Q: The target is phosphoglycolate phosphatase from Bdellovibrionales.

Target sequence: MTNKKNLPLLIFDLDGTLIDSAADIHIALNLVLKKYNRAQVSLPTLITHIGDGLIKLVNDFFPEFELDSPELENLVNEFLDLYRDDYLTNHTSLYPGVYEFLSTYEGPKALVTNKNIHPTRRIFEHFKLDQLPWIDIIGGDSLPERKPSALPLLTVMQKIGYAPENTWMIGDGRPDMKSAIAAGCKKAAVHYGYSREDELAPYKPDLILQTFLDVKKLLG

Starting binder: MTETEMQELLRGADRQEILDVFFAIHRGASPEDREELEKILAAYIRTGNVDRAGRLMQEVKDRQ

This is the structural model for those sequences.
Amino acid sequence: MTNKKNLPLLIFDLDGTLIDSAADIHIALNLVLKKYNRAQVSLPTLITHIGDGLIKLVNDFFPEFELDSPELENLVNEFLDLYRDDYLTNHTSLYPGVYEFLSTYEGPKALVTNKNIHPTRRIFEHFKLDQLPWIDIIGGDSLPERKPSALPLLTVMQKIGYAPENTWMIGDGRPDMKSAIAAGCKKAAVHYGYSREDELAPYKPDLILQTFLDVKKLLG
Amino acid sequence: MTETEMQELLRGADRQEILDVFFAIHRGASPEDREELEKILAAYIRTGNVDRAGRLMQEVKDRQ
């Protein structure tokens, strides 16, 4: 029993929504690039590539390989090996107010991220988020389809019988907006994350979060 | 399995059991049929119409 009467289902993205993770991702990506004698990438450039999952992120910087190629698979595995304990949480922090809100929200909540489930669980353990009641924690490799597919959002809604009109997708990227549209639920666009405001505006978000604590506006 | 049998199965199922049936069919489906199955699930969540969901899910399964 994690929800209260009349409280909405809140579905959160991770990177750029709950956590500021770009610095650690940046370090790990540049180590892979250096190993293969590629030019280093600036943090601002890296940030524009976060949100579509690890395979897409690595492929953006090794575009000569096909998405299903063994070469790309090896690069992705090398990134994951580097992104373990030493590069996962060294410079990663929760945005202000995140833990306070999540630990006190009495309605149902879920995480839906395109980040792989294993590093997601490690980040959750690091911040004690795993100790909070979650309907589900869905990584980019947890289901046959990831955001922008509706499937992760529909899965959470079906598990607890929540209608789309009582469900919010809260995220900072195009995949979050598109998945919410496909699932028919409400959209909260995060402006403090990794996408520019003009990238999200065409999706007509139902609410704009200038800081994380603006999430309280969803509660009425 | 017939459409009627699928409908009877889903009428007796809880939310997780319906989701388990959905994923069993989804695993065997083409990319196009997966997209159709997701729309069927979205419509079921909106309407609660289990008999329509059962018929449409069985129609997709029969194409496997």
């Amino acid at each position: 029993m994690t929800n209260k009467k009349n409280l909405p289902l809140l579905i959160f993205d991770l990177d750029g929504t709950l956590i500021d993770s770009a610095a650690d991702i940046h370090i790990a990506l540049n180590l892979v690039l250096k190993k293969y004698n590629r030019a280093q990438v600036s943090l601002p450039t890296l940030i524009t590539h976060i949100g579509d999952g690890l395979i897409k992120l690595v492929n953006d910087f090794f575009p000569e390989f096909e998405l299903d190629s063994p070469e790309l698979e090896n690069l992705v595995n090398e990134f994951l090996d580097l992104y373990r304990d030493d590069y996962l949480t060294n410079h990663t922090s929760l945005y202000p107010g995140v833990y306070e809100f999540l630990s006190t929200y009495e309605g149902p909540k879920a995480l839906v991220t395109n980040k792989n489930i294993h590093p997601t669980r490690r980040i959750f353990e690091h911040f004690k988020l795993d100790q909070l009641p979650w309907i589900d924690i869905i990584g980019g490799d947890s289901l046959p389809e990831r955001k922008p597919s509706a499937l992760p959002l529909l899965t959470v809604m079906q598990k607890i019988g929540y209608a789309p009109e009582n469900t919010w997708m809260i995220g900072d990227g195009r995949p979050d907006m598109k998945s919410a549209i496909a699932a028919g639920c409400k959209k909260a666009a995060v402006h403090y994350g990794y996408s520019r405001e003009d990238e999200l505006a065409p999706y007509k978000p139902d609410l704009i979060l200038q800081t994380f604590l603006d999430v309280k506006k969803l509660l009425g | 399995m017939t459409e009627t049998e699928m409908q009877e199965l889903l009428r007796g199922a809880d939310r997780q059991e319906i989701l388990d049936v959905f994923f069993a069919i989804h695993r065997g489906a083409s990319p196009e049929d997966r997209e159709e199955l997701e729309k069927i699930l979205a419509a079921y969540i909106r309407t609660g119409n289990v008999d329509r969901a059962g018929r449409l899910m069985q129609e997709v399964k029969d194409r496997q």

A: Everything said here about structure and binding comes from computational prediction, not measurement.

Q: The first step puts R15E and E38P into the binder. What happens?

A: The pair is predicted to be very damaging, leaving no reliable pose. R15, in helix 2, hydrogen-bonds to the target's backbone at Q158 and K159, while E38, in helix 3, hydrogen-bonds to target S149. Reversing a charge and putting proline in a helix could each be responsible. The starting sequence remains the working design.

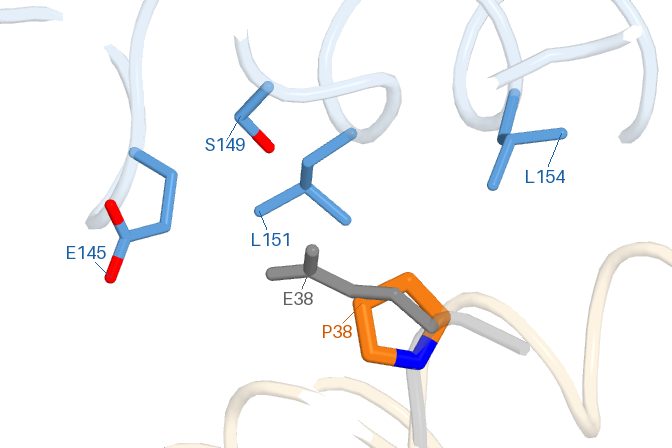
E38P overlaid on the earlier pose near target E145, S149, L151 and L154, with the old side chain gray, the new one orange and the target blue. These views use one predicted model apiece and draw its polar contacts as dashes; the discussion ignores those that don't recur across predictions.

Q: What about Q16L, L41I and Y44K?

A: Predicted affinity decreases sharply, and the binder's placement becomes uncertain. Q16 and Y44 only graze target K159 and Q158, respectively, whereas L41 rests against target L154. That makes L41I a suspect, though this step cannot separate the three.

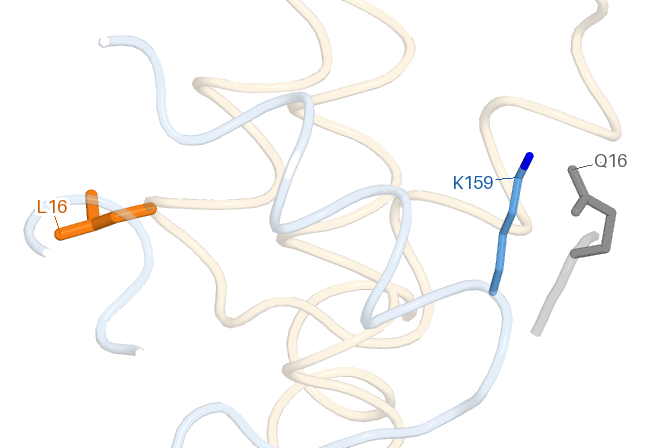
Q16L overlaid on the earlier pose beside target K159.

Q: And R15E with E38I and L41G?

A: This variant is predicted to bind far worse, with no trustworthy pose. Isoleucine cannot make E38's hydrogen bond to target S149, and glycine has no side chain to cover target L154. With the charge at binder position 15 also reversed, the cause is ambiguous.

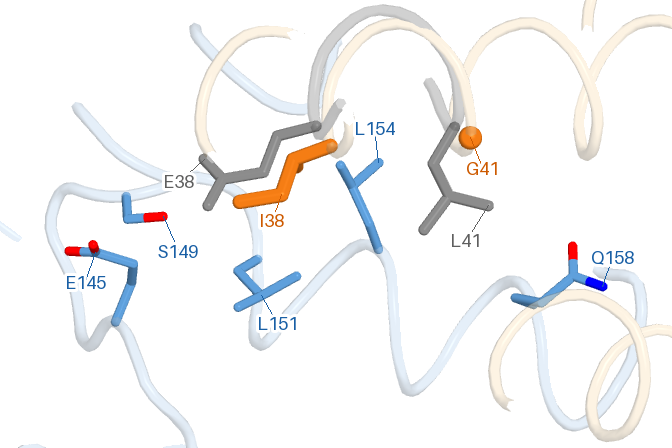
E38I and L41G overlaid on the earlier pose near target S149, L151 and L154.

Q: How does F22Y do alone?

A: It is predicted to be severely damaging, and no dependable complex emerges. F22, in helix 2, lies against target L151. Tyrosine adds only a hydroxyl, so this greasy spot may have little room for extra bulk or a polar group.

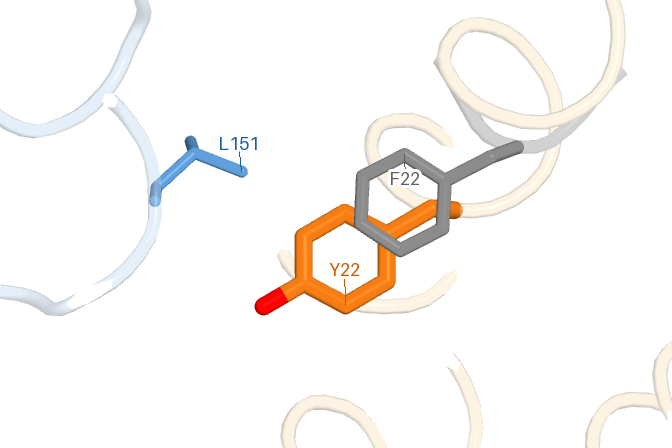
F22Y beside target L151.

Q: What comes of H26M with E38V?

A: Predicted affinity increases, and this becomes the working design. H26, in helix 2, touches target P144, and the flexible, nonpolar methionine reaches L151 as well. V38 meets target A150, giving up the S149 hydrogen bond and L151 contact but removing a negative charge near target E145. Elsewhere, binder R34 gains contact with E145 and R15 loses some backbone hydrogen bonding. Neither substitution can take the credit alone.

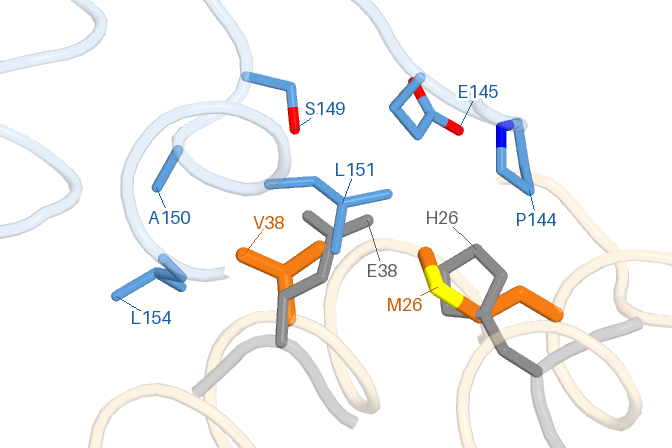
E38V and H26M near target P144, E145, S149, A150 and L151.

Q: What do G12E and I45V do to that design?

A: They are predicted to be very damaging, with the pose left in doubt. G12, in helix 1, has no lasting target contact, while I45, in helix 3, sits against target L154 and Q158. Valine may be too short there, or replacing glycine may disturb the binder's fold.

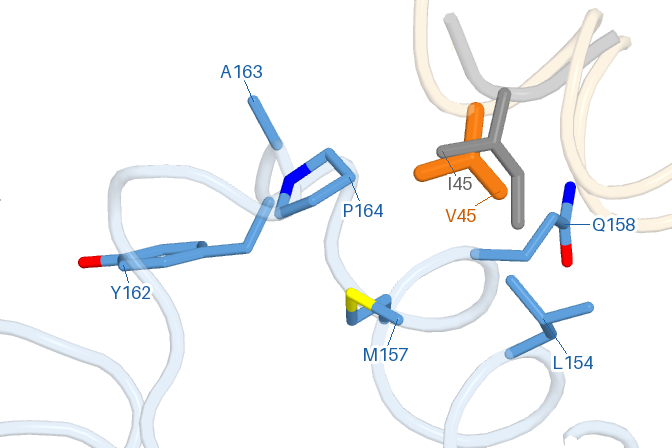
I45V near target L154, M157, Q158 and P164.

Q: And L41I by itself?

A: Predicted affinity decreases steeply, and the binder finds no convincing position. Isoleucine is as hydrophobic as leucine but branches closer to the backbone, so the contact with target L154 probably depends on shape. This substitution could be enough to explain the second step.

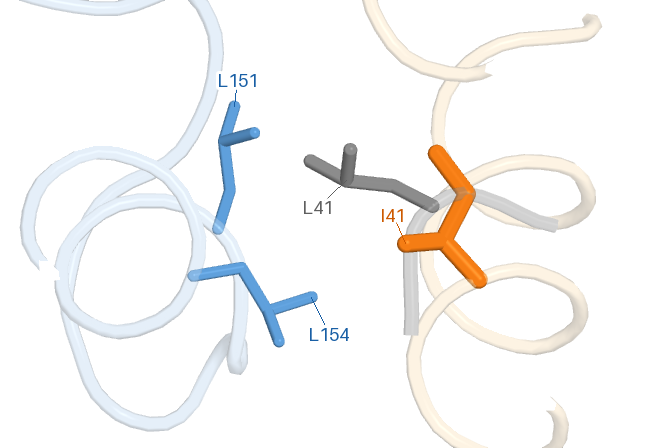
L41I beside target L151 and L154.

Q: What about L19M, V38L and I45V?

A: The binder is predicted to bind much worse, without a settled pose. L19, in helix 2, lies across target T155, Q158 and K159, V38 touches A150, and I45 meets L154 and Q158. All three stay nonpolar, which suggests that greasiness alone is not enough, but the culprit is unclear.

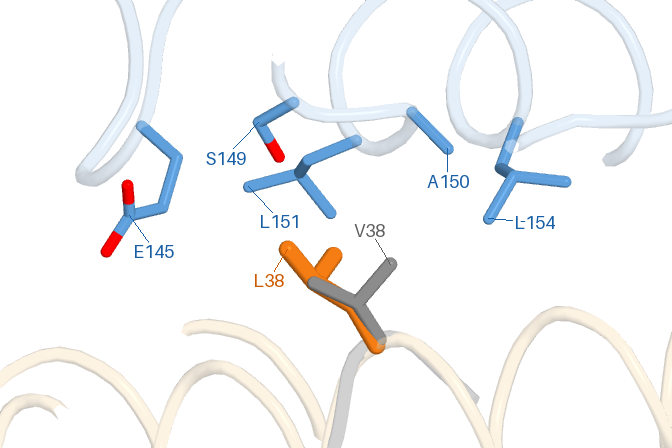
V38L overlaid on the earlier pose near target S149, A150 and L151.

Q: How does L19H fare?

A: A large decrease in affinity is predicted. Histidine keeps the contact with target K159 but loses T155 and Q158, and binder Y44 also comes away from Q158. New contacts from binder F23 and R34 to target P144 do not appear to compensate. The rigid ring may fit poorly where leucine sat.

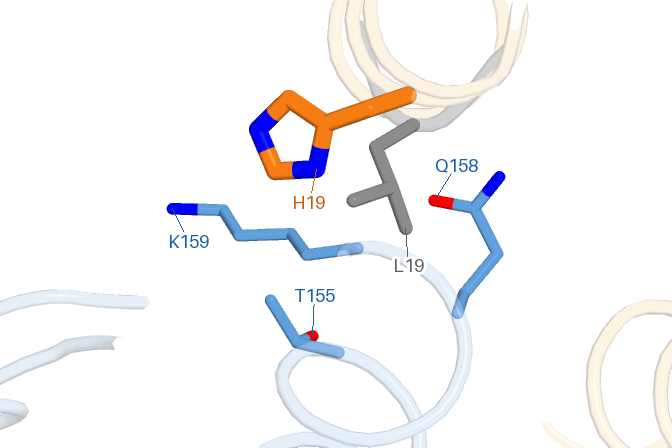
L19H beside target T155, Q158 and K159.

Q: And L19Q?

A: It is predicted to be tolerated, with about the same affinity. Glutamine trades leucine's packing for hydrogen bonds to target Q158 and the backbone of T155. Unlike histidine, it stays engaged with both, which may explain the difference. With no clear gain, the working design keeps L19.

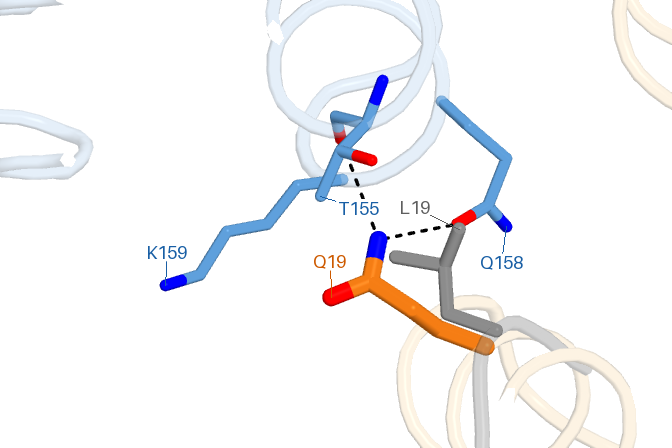
L19Q beside target T155, Q158 and K159.

Q: What happens with R15W and R46K?

A: Together they are predicted to be highly damaging, and the modelled complex is unreliable. R15 hydrogen-bonds to the backbone of target Q158 and lies along Q158, K159 and I160. R46, in helix 3, bonds to the backbone of target A183. Both replacements remove a guanidinium group, a versatile hydrogen-bond donor, and either loss could matter.

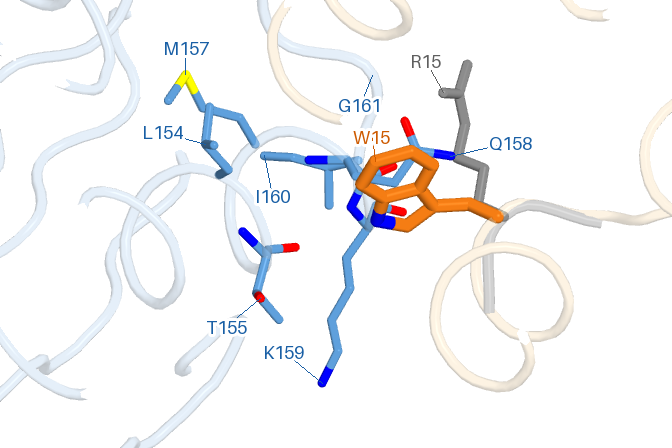
R15W overlaid on the earlier pose near target Q158, K159, I160 and G161.

Q: What about V38E, Y44H and R52E?

A: This combination is predicted to bind better and becomes the working design. Restored E38 exchanges target A150 for the S149 hydrogen bond and L151 contact, despite again lying near negative E145. H44 only skims target Q158, where tyrosine made firmer contact, but binder L41 now reaches Q158. Position 52, in helix 4, has no persistent target contact before or after. The gain cannot be assigned to one substitution, but glutamate at 38 is compatible with it.

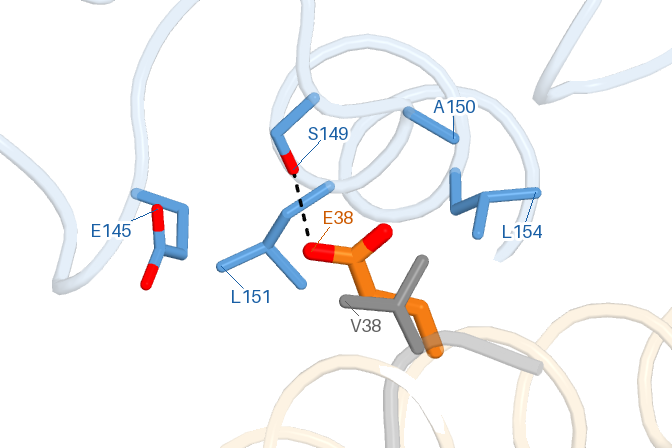
V38E near target E145, S149, A150 and L151.

Q: And R15Q, L19A and R46Q?

A: Predicted affinity decreases drastically, and no pose is credible. R15 had covered the target from Q158 to G161, L19 had covered T155, Q158 and K159, and R46 had touched P164 and formed a salt bridge with E165. All three become shorter and two positive charges vanish, so the losses may add up.

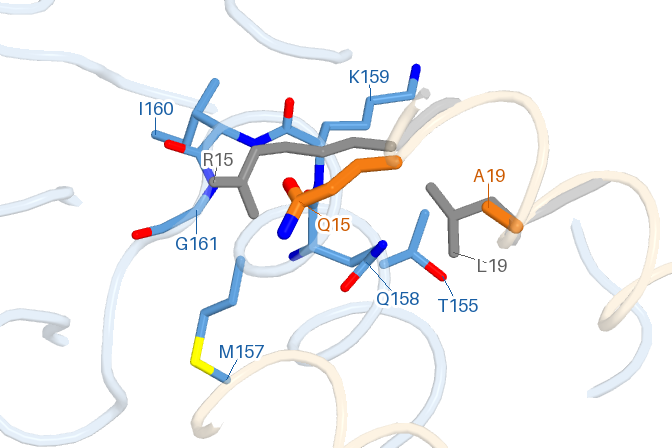
R15Q and L19A overlaid on the earlier pose near target T155, Q158, K159 and I160.

Q: How do L19V, F23L and I45L fare?

A: They are predicted to be very damaging, leaving the binding mode unresolved. F23, in helix 2, spans target L143, L151 and T155, a patch that leucine may be too small to cover. Valine also shortens binder position 19, and I45L changes the shape presented to target L154, M157 and Q158. Their separate effects are unknown.

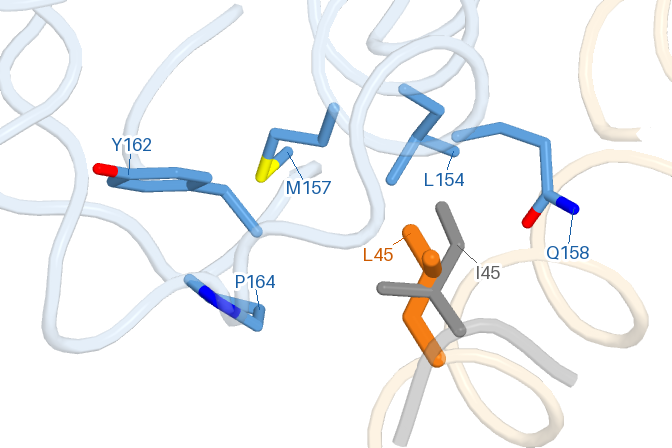
I45L near target L154, M157, Q158 and P164.

Q: What does I18N do?

A: The variant is predicted to bind far worse. I18, in helix 2, only brushes target Q158, and asparagine makes no stable contact, so direct contacts explain little. However, binder R15 loses its backbone hydrogen bond to Q158 and its packing with Q158 and K159, while binder Q16 gains a bond to K159. Isoleucine may help hold this helix in position.

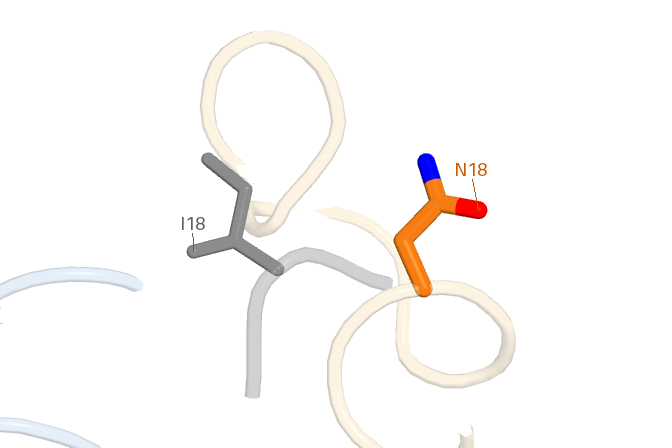
I18N with the old binder overlaid on the new pose and no target residue close enough to draw.

Q: What about L19F, F23N and I45K?

A: A severe loss of affinity is predicted, with no well-defined complex. Phenylalanine enlarges the side chain facing target T155, Q158 and K159. Asparagine replaces the ring against target L143 and L151, and lysine brings a charge toward L154 and M157. Polar groups probably suit those nonpolar surfaces badly, though none of these substitutions is isolated.

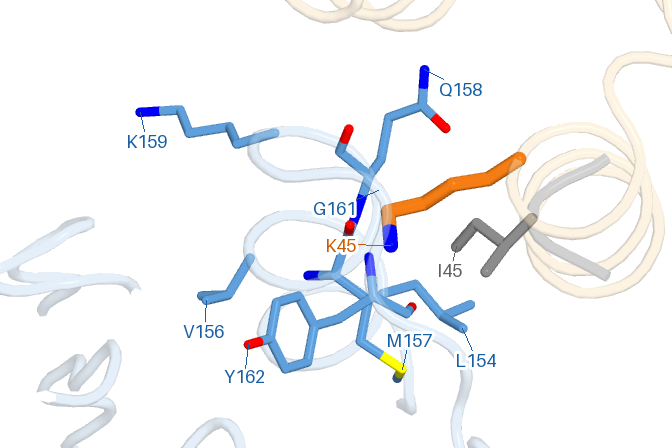
I45K overlaid on the earlier pose near target L154, M157 and Q158.

Q: And M26Y?

A: It is predicted to be advantageous and joins the working design. Tyrosine keeps methionine's contacts with target P144 and L151 and adds E145. Binder F23 also gains P144 and I45 gains P164, although R34 loses its hydrogen bond to the P144 backbone. The broad ring plausibly covers this target loop more fully, with a hydroxyl suited to its polar edge.

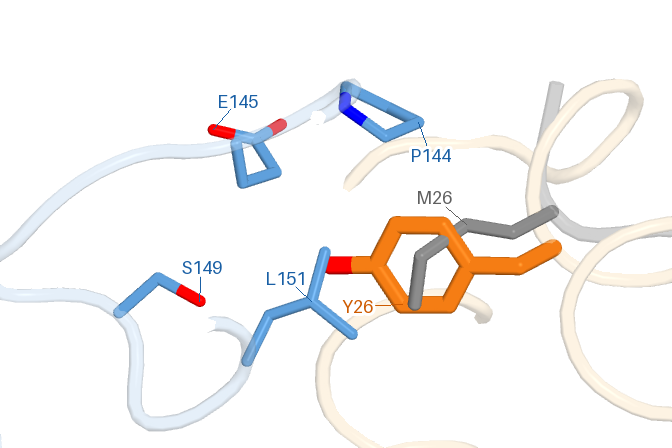
M26Y near target P144, E145, S149 and L151.

Q: What happens with F22W?

A: Predicted affinity decreases greatly. Tryptophan still touches target L151, but binder A42 loses target L154 and I45 loses P164. The larger ring may push helix 3 out of place. As with tyrosine, enlarging F22 appears unfavorable, so phenylalanine stays.

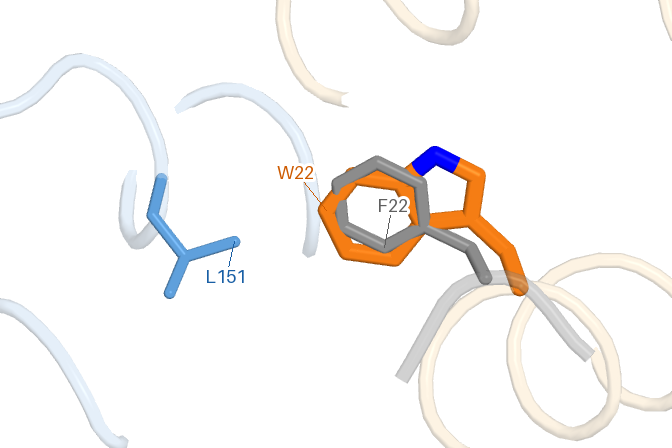
F22W beside target L151.

Q: Which design comes out best overall?

A: The one carrying H26Y, Y44H and R52E, with position 38 back at glutamate. It is predicted to bind far better than the starting binder, and its interface is modelled with confidence.

Its sequence is: MTETEMQELLRGADRQEILDVFFAIYRGASPEDREELEKILAAHIRTGNVDEAGRLMQEVKDRQ

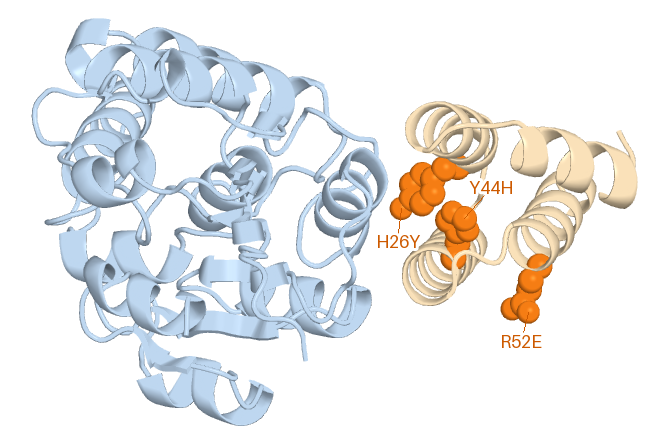
The final complex, with the target pale blue, the binder pale orange and side chains that differ from the start as orange spheres.

Q: So what does this target want from a binder?

A: The predictions favor closely fitted nonpolar side chains from helices 2 and 3 over target L151, L154 and T155. That means phenylalanine at binder positions 22 and 23, leucine at 41, and A42 and I45 beside L154. Position 19 takes leucine or a hydrogen-bonding glutamine, and tyrosine at 26 is favored against target P144, E145 and L151.

Around this core, binder R15 bonds to the target backbone at Q158 and K159, R34 forms a salt bridge with E145, E38 hydrogen-bonds to S149, and R46 touches P164. Support for keeping R15, F23, I45 and R46 comes from contacts and combined substitutions only, and H44 and E52 have no isolated benefit.

The clearest things to avoid, according to the predictions, are larger rings at 22, isoleucine at 41, histidine at 19 and asparagine at 18. Even conservative substitutions can be costly here, so shape appears to matter as much as hydrophobicity.